# Replacing side chains in a minibinder against ParE

The target is the plasmid stabilization system protein ParE from Phyllobacterium.

Target sequence: MKYRLTREADTHITEILRSTNKLFGAKQVQTYSKIISDGVKIIADDPHRPSTTAREDLRDGVRSLHLELVSKRRHSASHLIYFKEMQGTKGEKEVVILGVLHEHMEPRRRLIRALRRNED

Starting binder sequence: DNYSEMELNPFELKVPFLIYYLDKDFSEEEILEELERYVRERAPELLESEETRRRLREIAREIYEFMEERRERRRRQ

Every structure and outcome here comes from computational prediction, not from laboratory measurement.

## Asn2 to Asp

Problem: What happens when the binder's loop residue Asn2 becomes Asp?

Solution: Predicted affinity is far lower. Asn2 has no stable contact with ParE, yet the mutant cannot be placed reliably on the target. The contacts do not explain this loss.

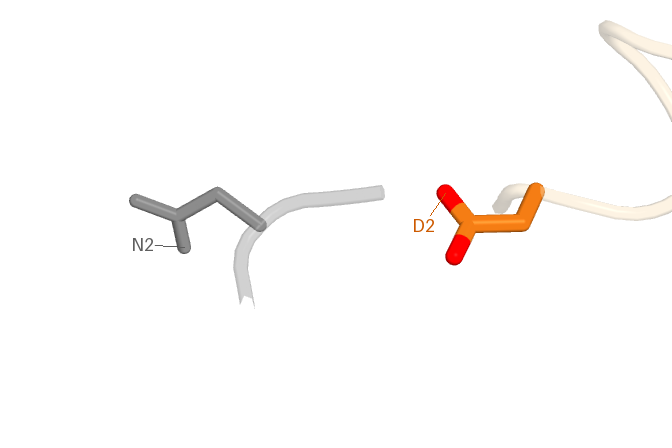
Asn2 to Asp, with no target residue near enough to draw; close-ups show old side chains gray, new ones orange and target residues blue. The close-ups each come from a single predicted structure, whose polar contacts are dashed; some don't hold up in repeat predictions, and the text doesn't count them.

## Leu22 to Gln and Glu69 to Lys

Problem: How does the binder fare with Leu22 to Gln in a loop and Glu69 to Lys in helix 4?

Solution: The pair is predicted to diminish binding sharply, leaving no dependable pose. Leu22 rests against ParE Asn21, Ala26 and Val29, and Glu69 forms a salt bridge with ParE Arg18. Added polarity, reversed charge or both could be responsible.

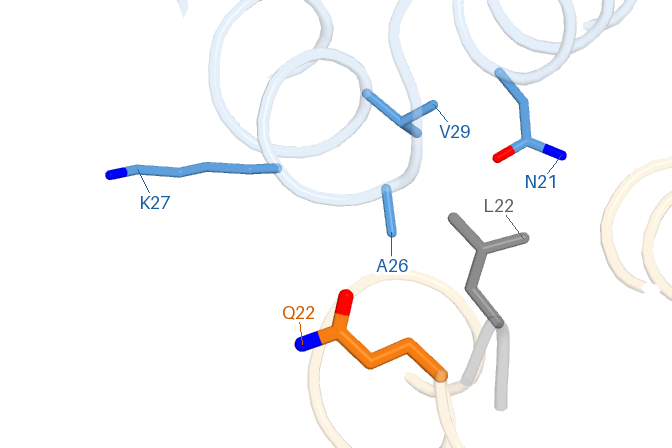
Leu22 to Gln, overlaid near ParE Asn21, Ala26, Lys27 and Val29.

## Glu65 to Val

Problem: What does Glu65 to Val do in helix 4?

Solution: It is predicted to be very damaging. Glu65 also pairs with ParE Arg18, and the mutant's placement is uncertain. Valine cannot form that salt bridge and suits helices less well, either of which may matter.

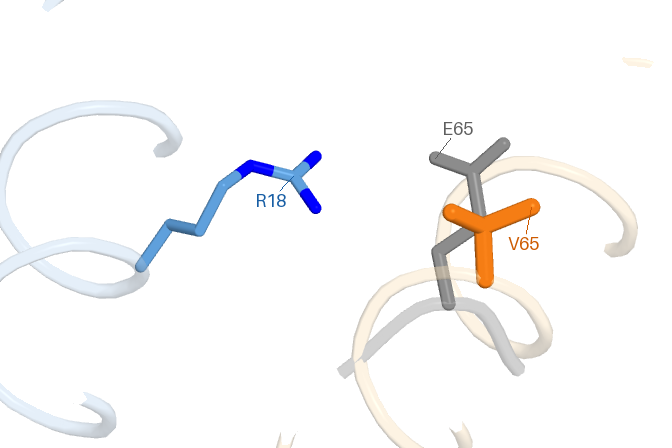
Glu65 to Val, overlaid beside ParE Arg18.

## Arg70 to Ala

Problem: And Arg70 to Ala, farther along that helix?

Solution: This replacement is predicted to boost binding, and the mutant becomes the incumbent, the design on which subsequent replacements are made. Both side chains only graze ParE Asn21, and binder Leu22 stops packing against that residue. Alanine may steady the helix, but the contacts give no clear reason.

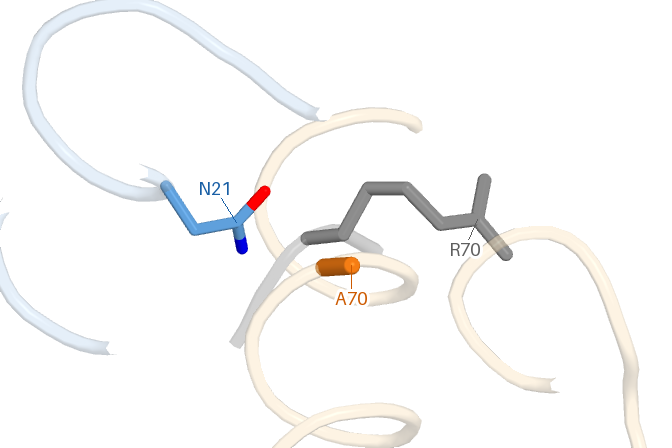
Arg70 to Ala beside ParE Asn21.

## Phe11 to Arg and Phe66 to His

Problem: What follows from Phe11 to Arg in helix 1 with Phe66 to His in helix 4?

Solution: Predicted affinity is much lower, and no reliable complex emerges. Phe11 nestles against ParE Leu5, Ile13, Ile36 and Ser37, while Phe66 covers ParE Thr14, Leu17 and Arg18. More polar side chains probably suit these partly hydrophobic patches poorly, though their effects cannot be separated.

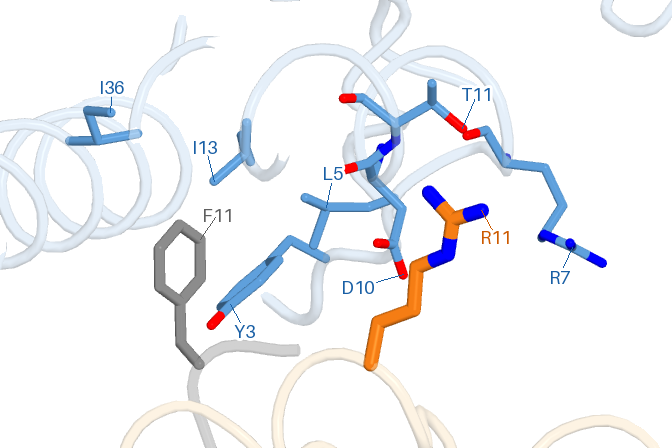
Phe11 to Arg, overlaid among ParE Tyr3, Leu5, Asp10, Ile13 and Ile36.

## Leu22 to Ala

Problem: How does the incumbent respond to Leu22 to Ala in the loop?

Solution: The replacement is predicted to diminish binding greatly. Leucine lies against ParE Ala26 and Val29, whereas the alanine mutant has no trustworthy pose. Since both are nonpolar, reach seems to matter here.

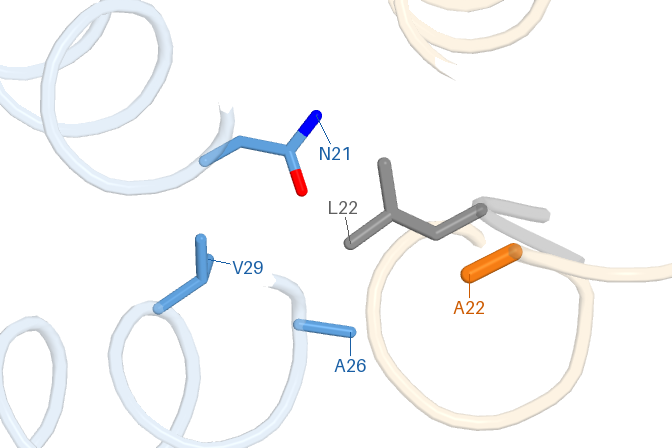
Leu22 to Ala, overlaid near ParE Asn21, Ala26 and Val29.

## Lys14 to Ala and Phe66 to Tyr

Problem: What about Lys14 to Ala in helix 1, together with Phe66 to Tyr?

Solution: The combination is predicted to be severely damaging, with the binder's position left unresolved. Alanine cannot keep Lys14's salt bridge to ParE Asp10 or its hydrogen bond to ParE Thr14. Tyrosine adds a hydroxyl to the ring that meets ParE Thr14, Leu17 and Arg18. Either change could account for the loss.

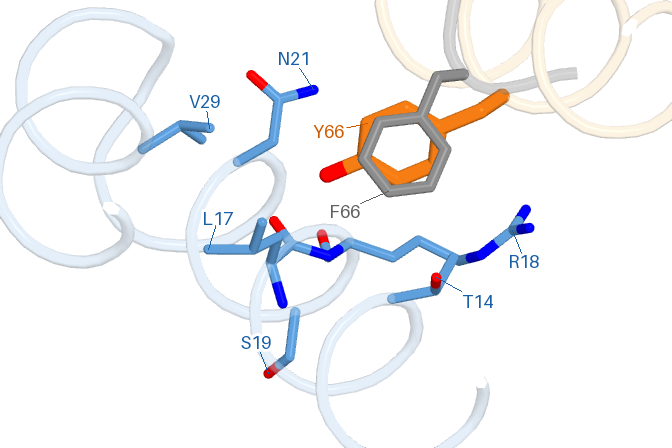
Phe66 to Tyr, overlaid among ParE Thr14, Leu17, Arg18, Asn21 and Val29.

## Val15 to Met and Arg73 to His

Problem: What comes of Val15 to Met in helix 1 with Arg73 to His in helix 4?

Solution: Predicted affinity is higher, and both replacements join Ala70 in the incumbent. Position 15 trades ParE Leu17 for Ser33, while position 73 leaves ParE Lys22 for Phe24 and Gly25.

The binder also shifts. Its Phe11 gains ParE Tyr3 and Val40, Glu12 takes over from Asn9 in hydrogen bonding to ParE Tyr3, and Pro10 leaves ParE Leu5 and Asp10. A longer, flexible methionine and a flat histidine ring may suit this seating, but neither can be credited alone.

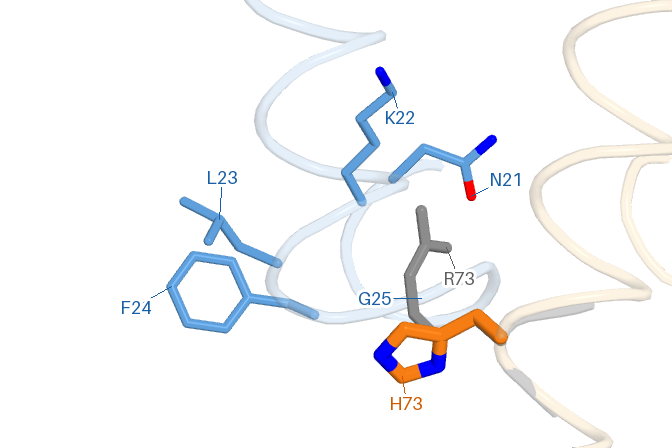
Arg73 to His near ParE Lys22, Phe24 and Gly25, with the old binder superposed on the new pose.

## Ile59 to Val

Problem: Does Ile59 to Val, which removes one carbon from helix 4, make a difference?

Solution: It is predicted to diminish binding. Neither side chain holds a target contact, but Glu12 loses its interactions with ParE Tyr3 and Lys41, even as Met15, Ile19 and Phe66 gain packing. The effect may travel through the binder's own fold.

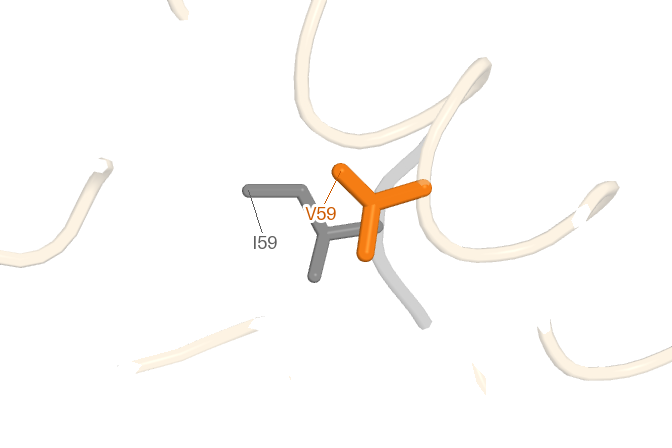
Ile59 to Val, with no target residue in drawing range.

## Glu12 to Ala and Leu22 to Ala

Problem: Where does Glu12 to Ala in helix 1, combined with Leu22 to Ala, leave the binder?

Solution: Its predicted affinity is far lower. Glu12 hydrogen bonds to ParE Tyr3 and pairs with ParE Lys41, whereas Ala12 merely brushes the tyrosine. Ala22 likewise only skims ParE Ala26, Val29 and Gln30, where leucine packs. Both truncations may contribute.

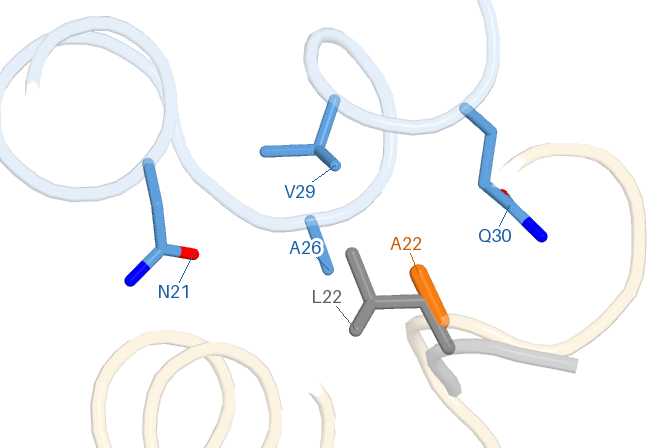
Leu22 to Ala beside ParE Asn21, Ala26, Val29 and Gln30.

## Tyr20 to Leu

Problem: What is the effect of Tyr20 to Leu in helix 1?

Solution: The replacement is predicted to be damaging. Tyrosine lightly touches ParE Gln30 and Lys34, and leucine grazes only the former. Helix 4 gains some contacts but loses others, including hydrogen bonds from Glu62 to ParE Thr14 and from the Phe66 backbone to ParE Asn21, suggesting an indirect cost.

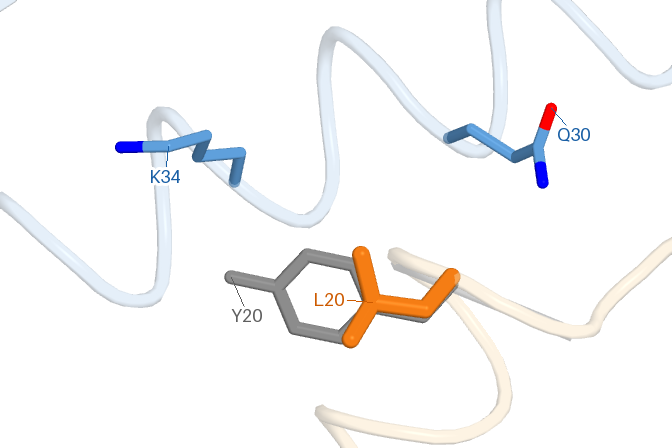
Tyr20 to Leu near ParE Gln30 and Lys34.

## Leu22 to Ala in the Met15 and His73 background

Problem: How does Leu22 to Ala fare by itself in the present incumbent?

Solution: It is predicted to diminish binding steeply. Alanine keeps ParE Val29 but gives up Ala26 and Gln30. The Tyr20 backbone gains a hydrogen bond to ParE Gln30, while those from Glu62 and Phe66 disappear. A large loss therefore needs no change at Glu12.

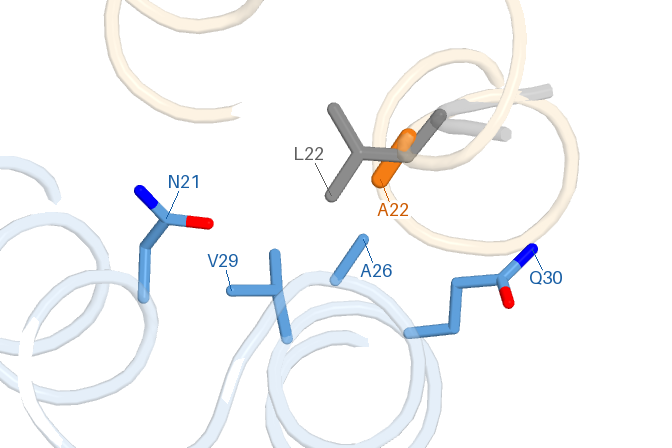
Leu22 to Ala facing ParE Asn21, Ala26, Val29 and Gln30.

## Glu68 to Leu

Problem: What should we expect from Glu68 to Leu in helix 4?

Solution: It is predicted to be advantageous, and the incumbent takes on Leu68. Neither residue steadily contacts the target, but Met15 gains packing against ParE Leu17 and Ile36. Leucine may adjust how the binder's helices sit together, though that is an inference.

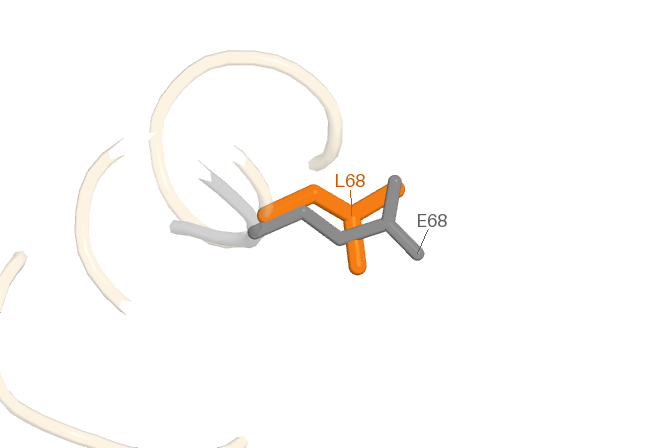
Glu68 to Leu, with no target residue close enough to show.

## Leu22 to Ala in the Leu68 background

Problem: With Leu68 in place, what does Leu22 to Ala do?

Solution: Predicted affinity is again much lower. Of leucine's partners, alanine retains only ParE Val29. Binder Asp23 gains a salt bridge to ParE Lys27, but Glu65 loses its bridge to ParE Arg18. The rearranged contacts apparently cannot make up for the missing bulk.

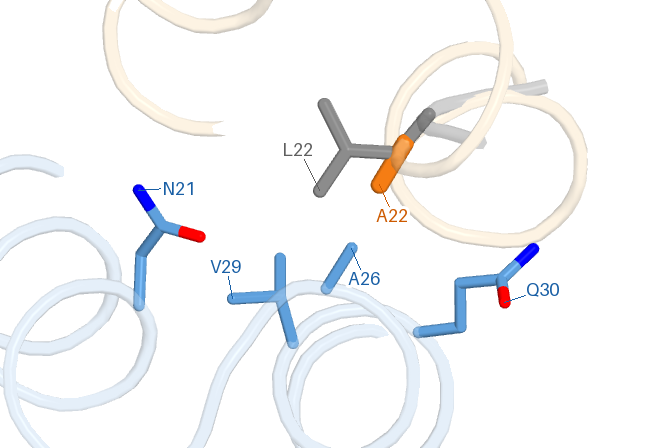
Leu22 to Ala with ParE Asn21, Ala26, Val29 and Gln30.

## Leu22 to Ala and Leu56 to Ile

Problem: What if Leu22 to Ala comes with Leu56 to Ile in helix 4?

Solution: This mutant is predicted to diminish binding heavily. Position 56 has no lasting target contact before or after, and position 22 now has none either. The binder moves, with Asn9 displacing Glu12 as the hydrogen bond partner of ParE Tyr3. Ala22 alone is costly, so Ile56's share is unclear.

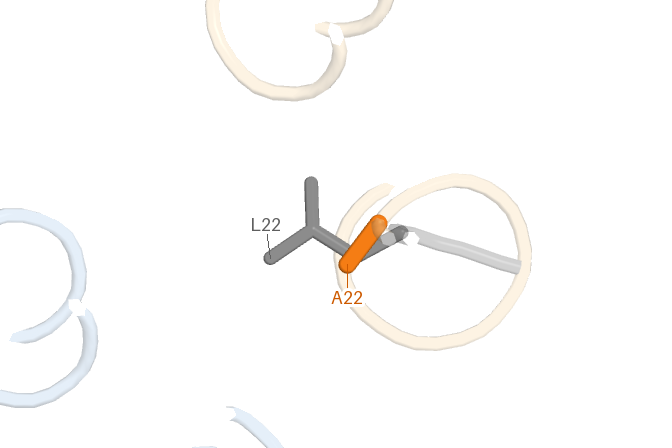
Leu22 to Ala, with the old binder superposed on the new pose and no target residue in range.

## Asn2 to Asp in the Leu68 background

Problem: How does Asn2 to Asp behave in this incumbent?

Solution: It is predicted to be tolerated, with little change, so the incumbent stays. Neither residue has a steady target partner. The contrast with the starting binder suggests that a replacement's effect can depend on the surrounding sequence.

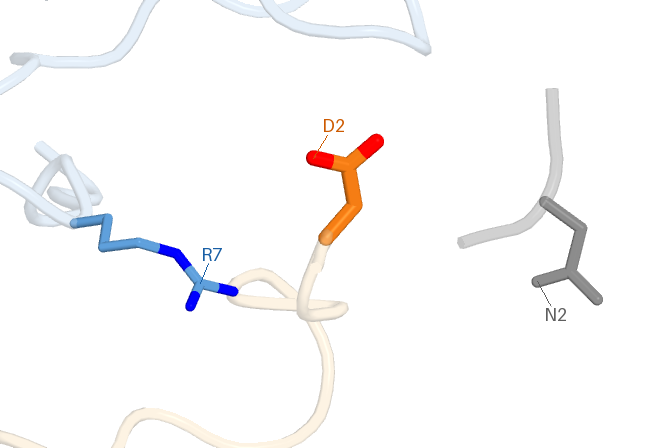
Asn2 to Asp near ParE Arg7, with the old binder superposed on the new pose.

## Met6 to Asp and Lys24 to Gln

Problem: What do the loop replacements Met6 to Asp and Lys24 to Gln do together?

Solution: Predicted affinity is about the same, and neither is carried forward. Both positions lack persistent target contacts before and after, which may explain why the more negative charge matters little.

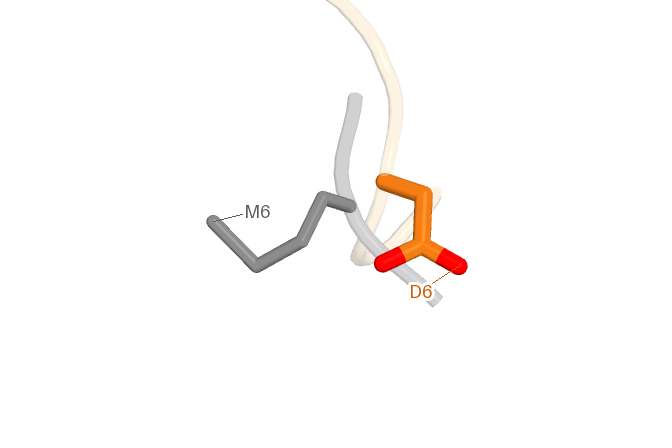
Met6 to Asp, with no target residue near enough to appear.

## Phe66 to Lys

Problem: What results from Phe66 to Lys in helix 4?

Solution: The replacement is predicted to be highly damaging, and the mutant finds no convincing pose. Phe66 lies across ParE Thr14, Leu17, Arg18 and Asn21. Lysine probably lacks the broad nonpolar face this patch favors, and it would bring positive charge near the target's arginine.

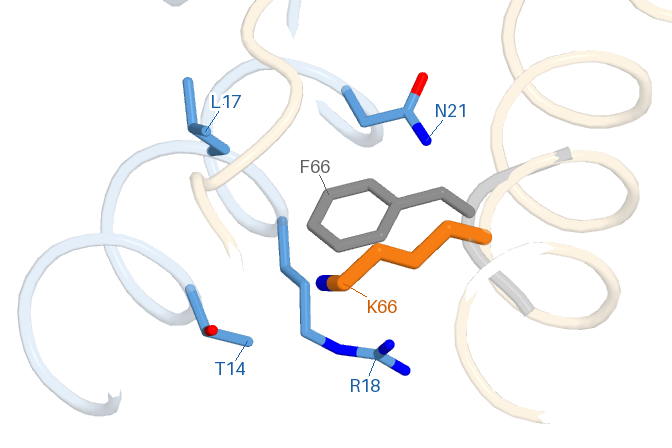
Phe66 to Lys, overlaid among ParE Thr14, Leu17, Arg18 and Asn21.

## What ParE wants from a binder

The best design carries Val15 to Met, Glu68 to Leu, Arg70 to Ala and Arg73 to His. Its interface is modelled with confidence, and its predicted affinity is far higher than the starting binder's.

Final sequence: DNYSEMELNPFELKMPFLIYYLDKDFSEEEILEELERYVRERAPELLESEETRRRLREIAREIYEFMLEAREHRRRQ

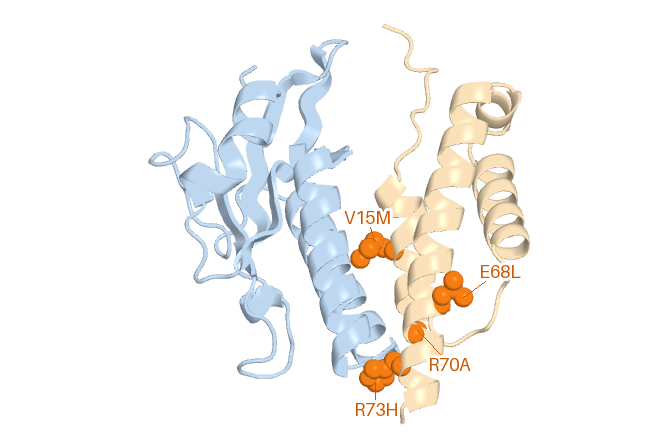
The final complex, with ParE pale blue, the binder pale orange and side chains that differ from the start as orange spheres.

The predictions favor substantial nonpolar side chains at the heart of the interface: Phe11 against ParE Leu5, Ile13, Ile36 and Val40; Met15 against ParE Leu17 and Ile36; Leu22 against ParE Ala26, Val29 and Gln30; and Phe66 along the target helix bearing Leu17. Single replacements support positions 22 and 66 most directly.

Around these, the favored design places Glu65 opposite ParE Arg18, Glu12 opposite ParE Tyr3 and Lys41, and Lys14 opposite ParE Asp10. Helix 4 does better with small Ala70, with Leu68 despite its lack of target contact, and with His73, tested only alongside Met15.

The predictions argue against shortening Leu22, putting lysine at position 66 or exchanging acidic Glu65 for valine. They also favor keeping Tyr20 and Ile59, since a side chain with little or no target contact can still influence predicted binding.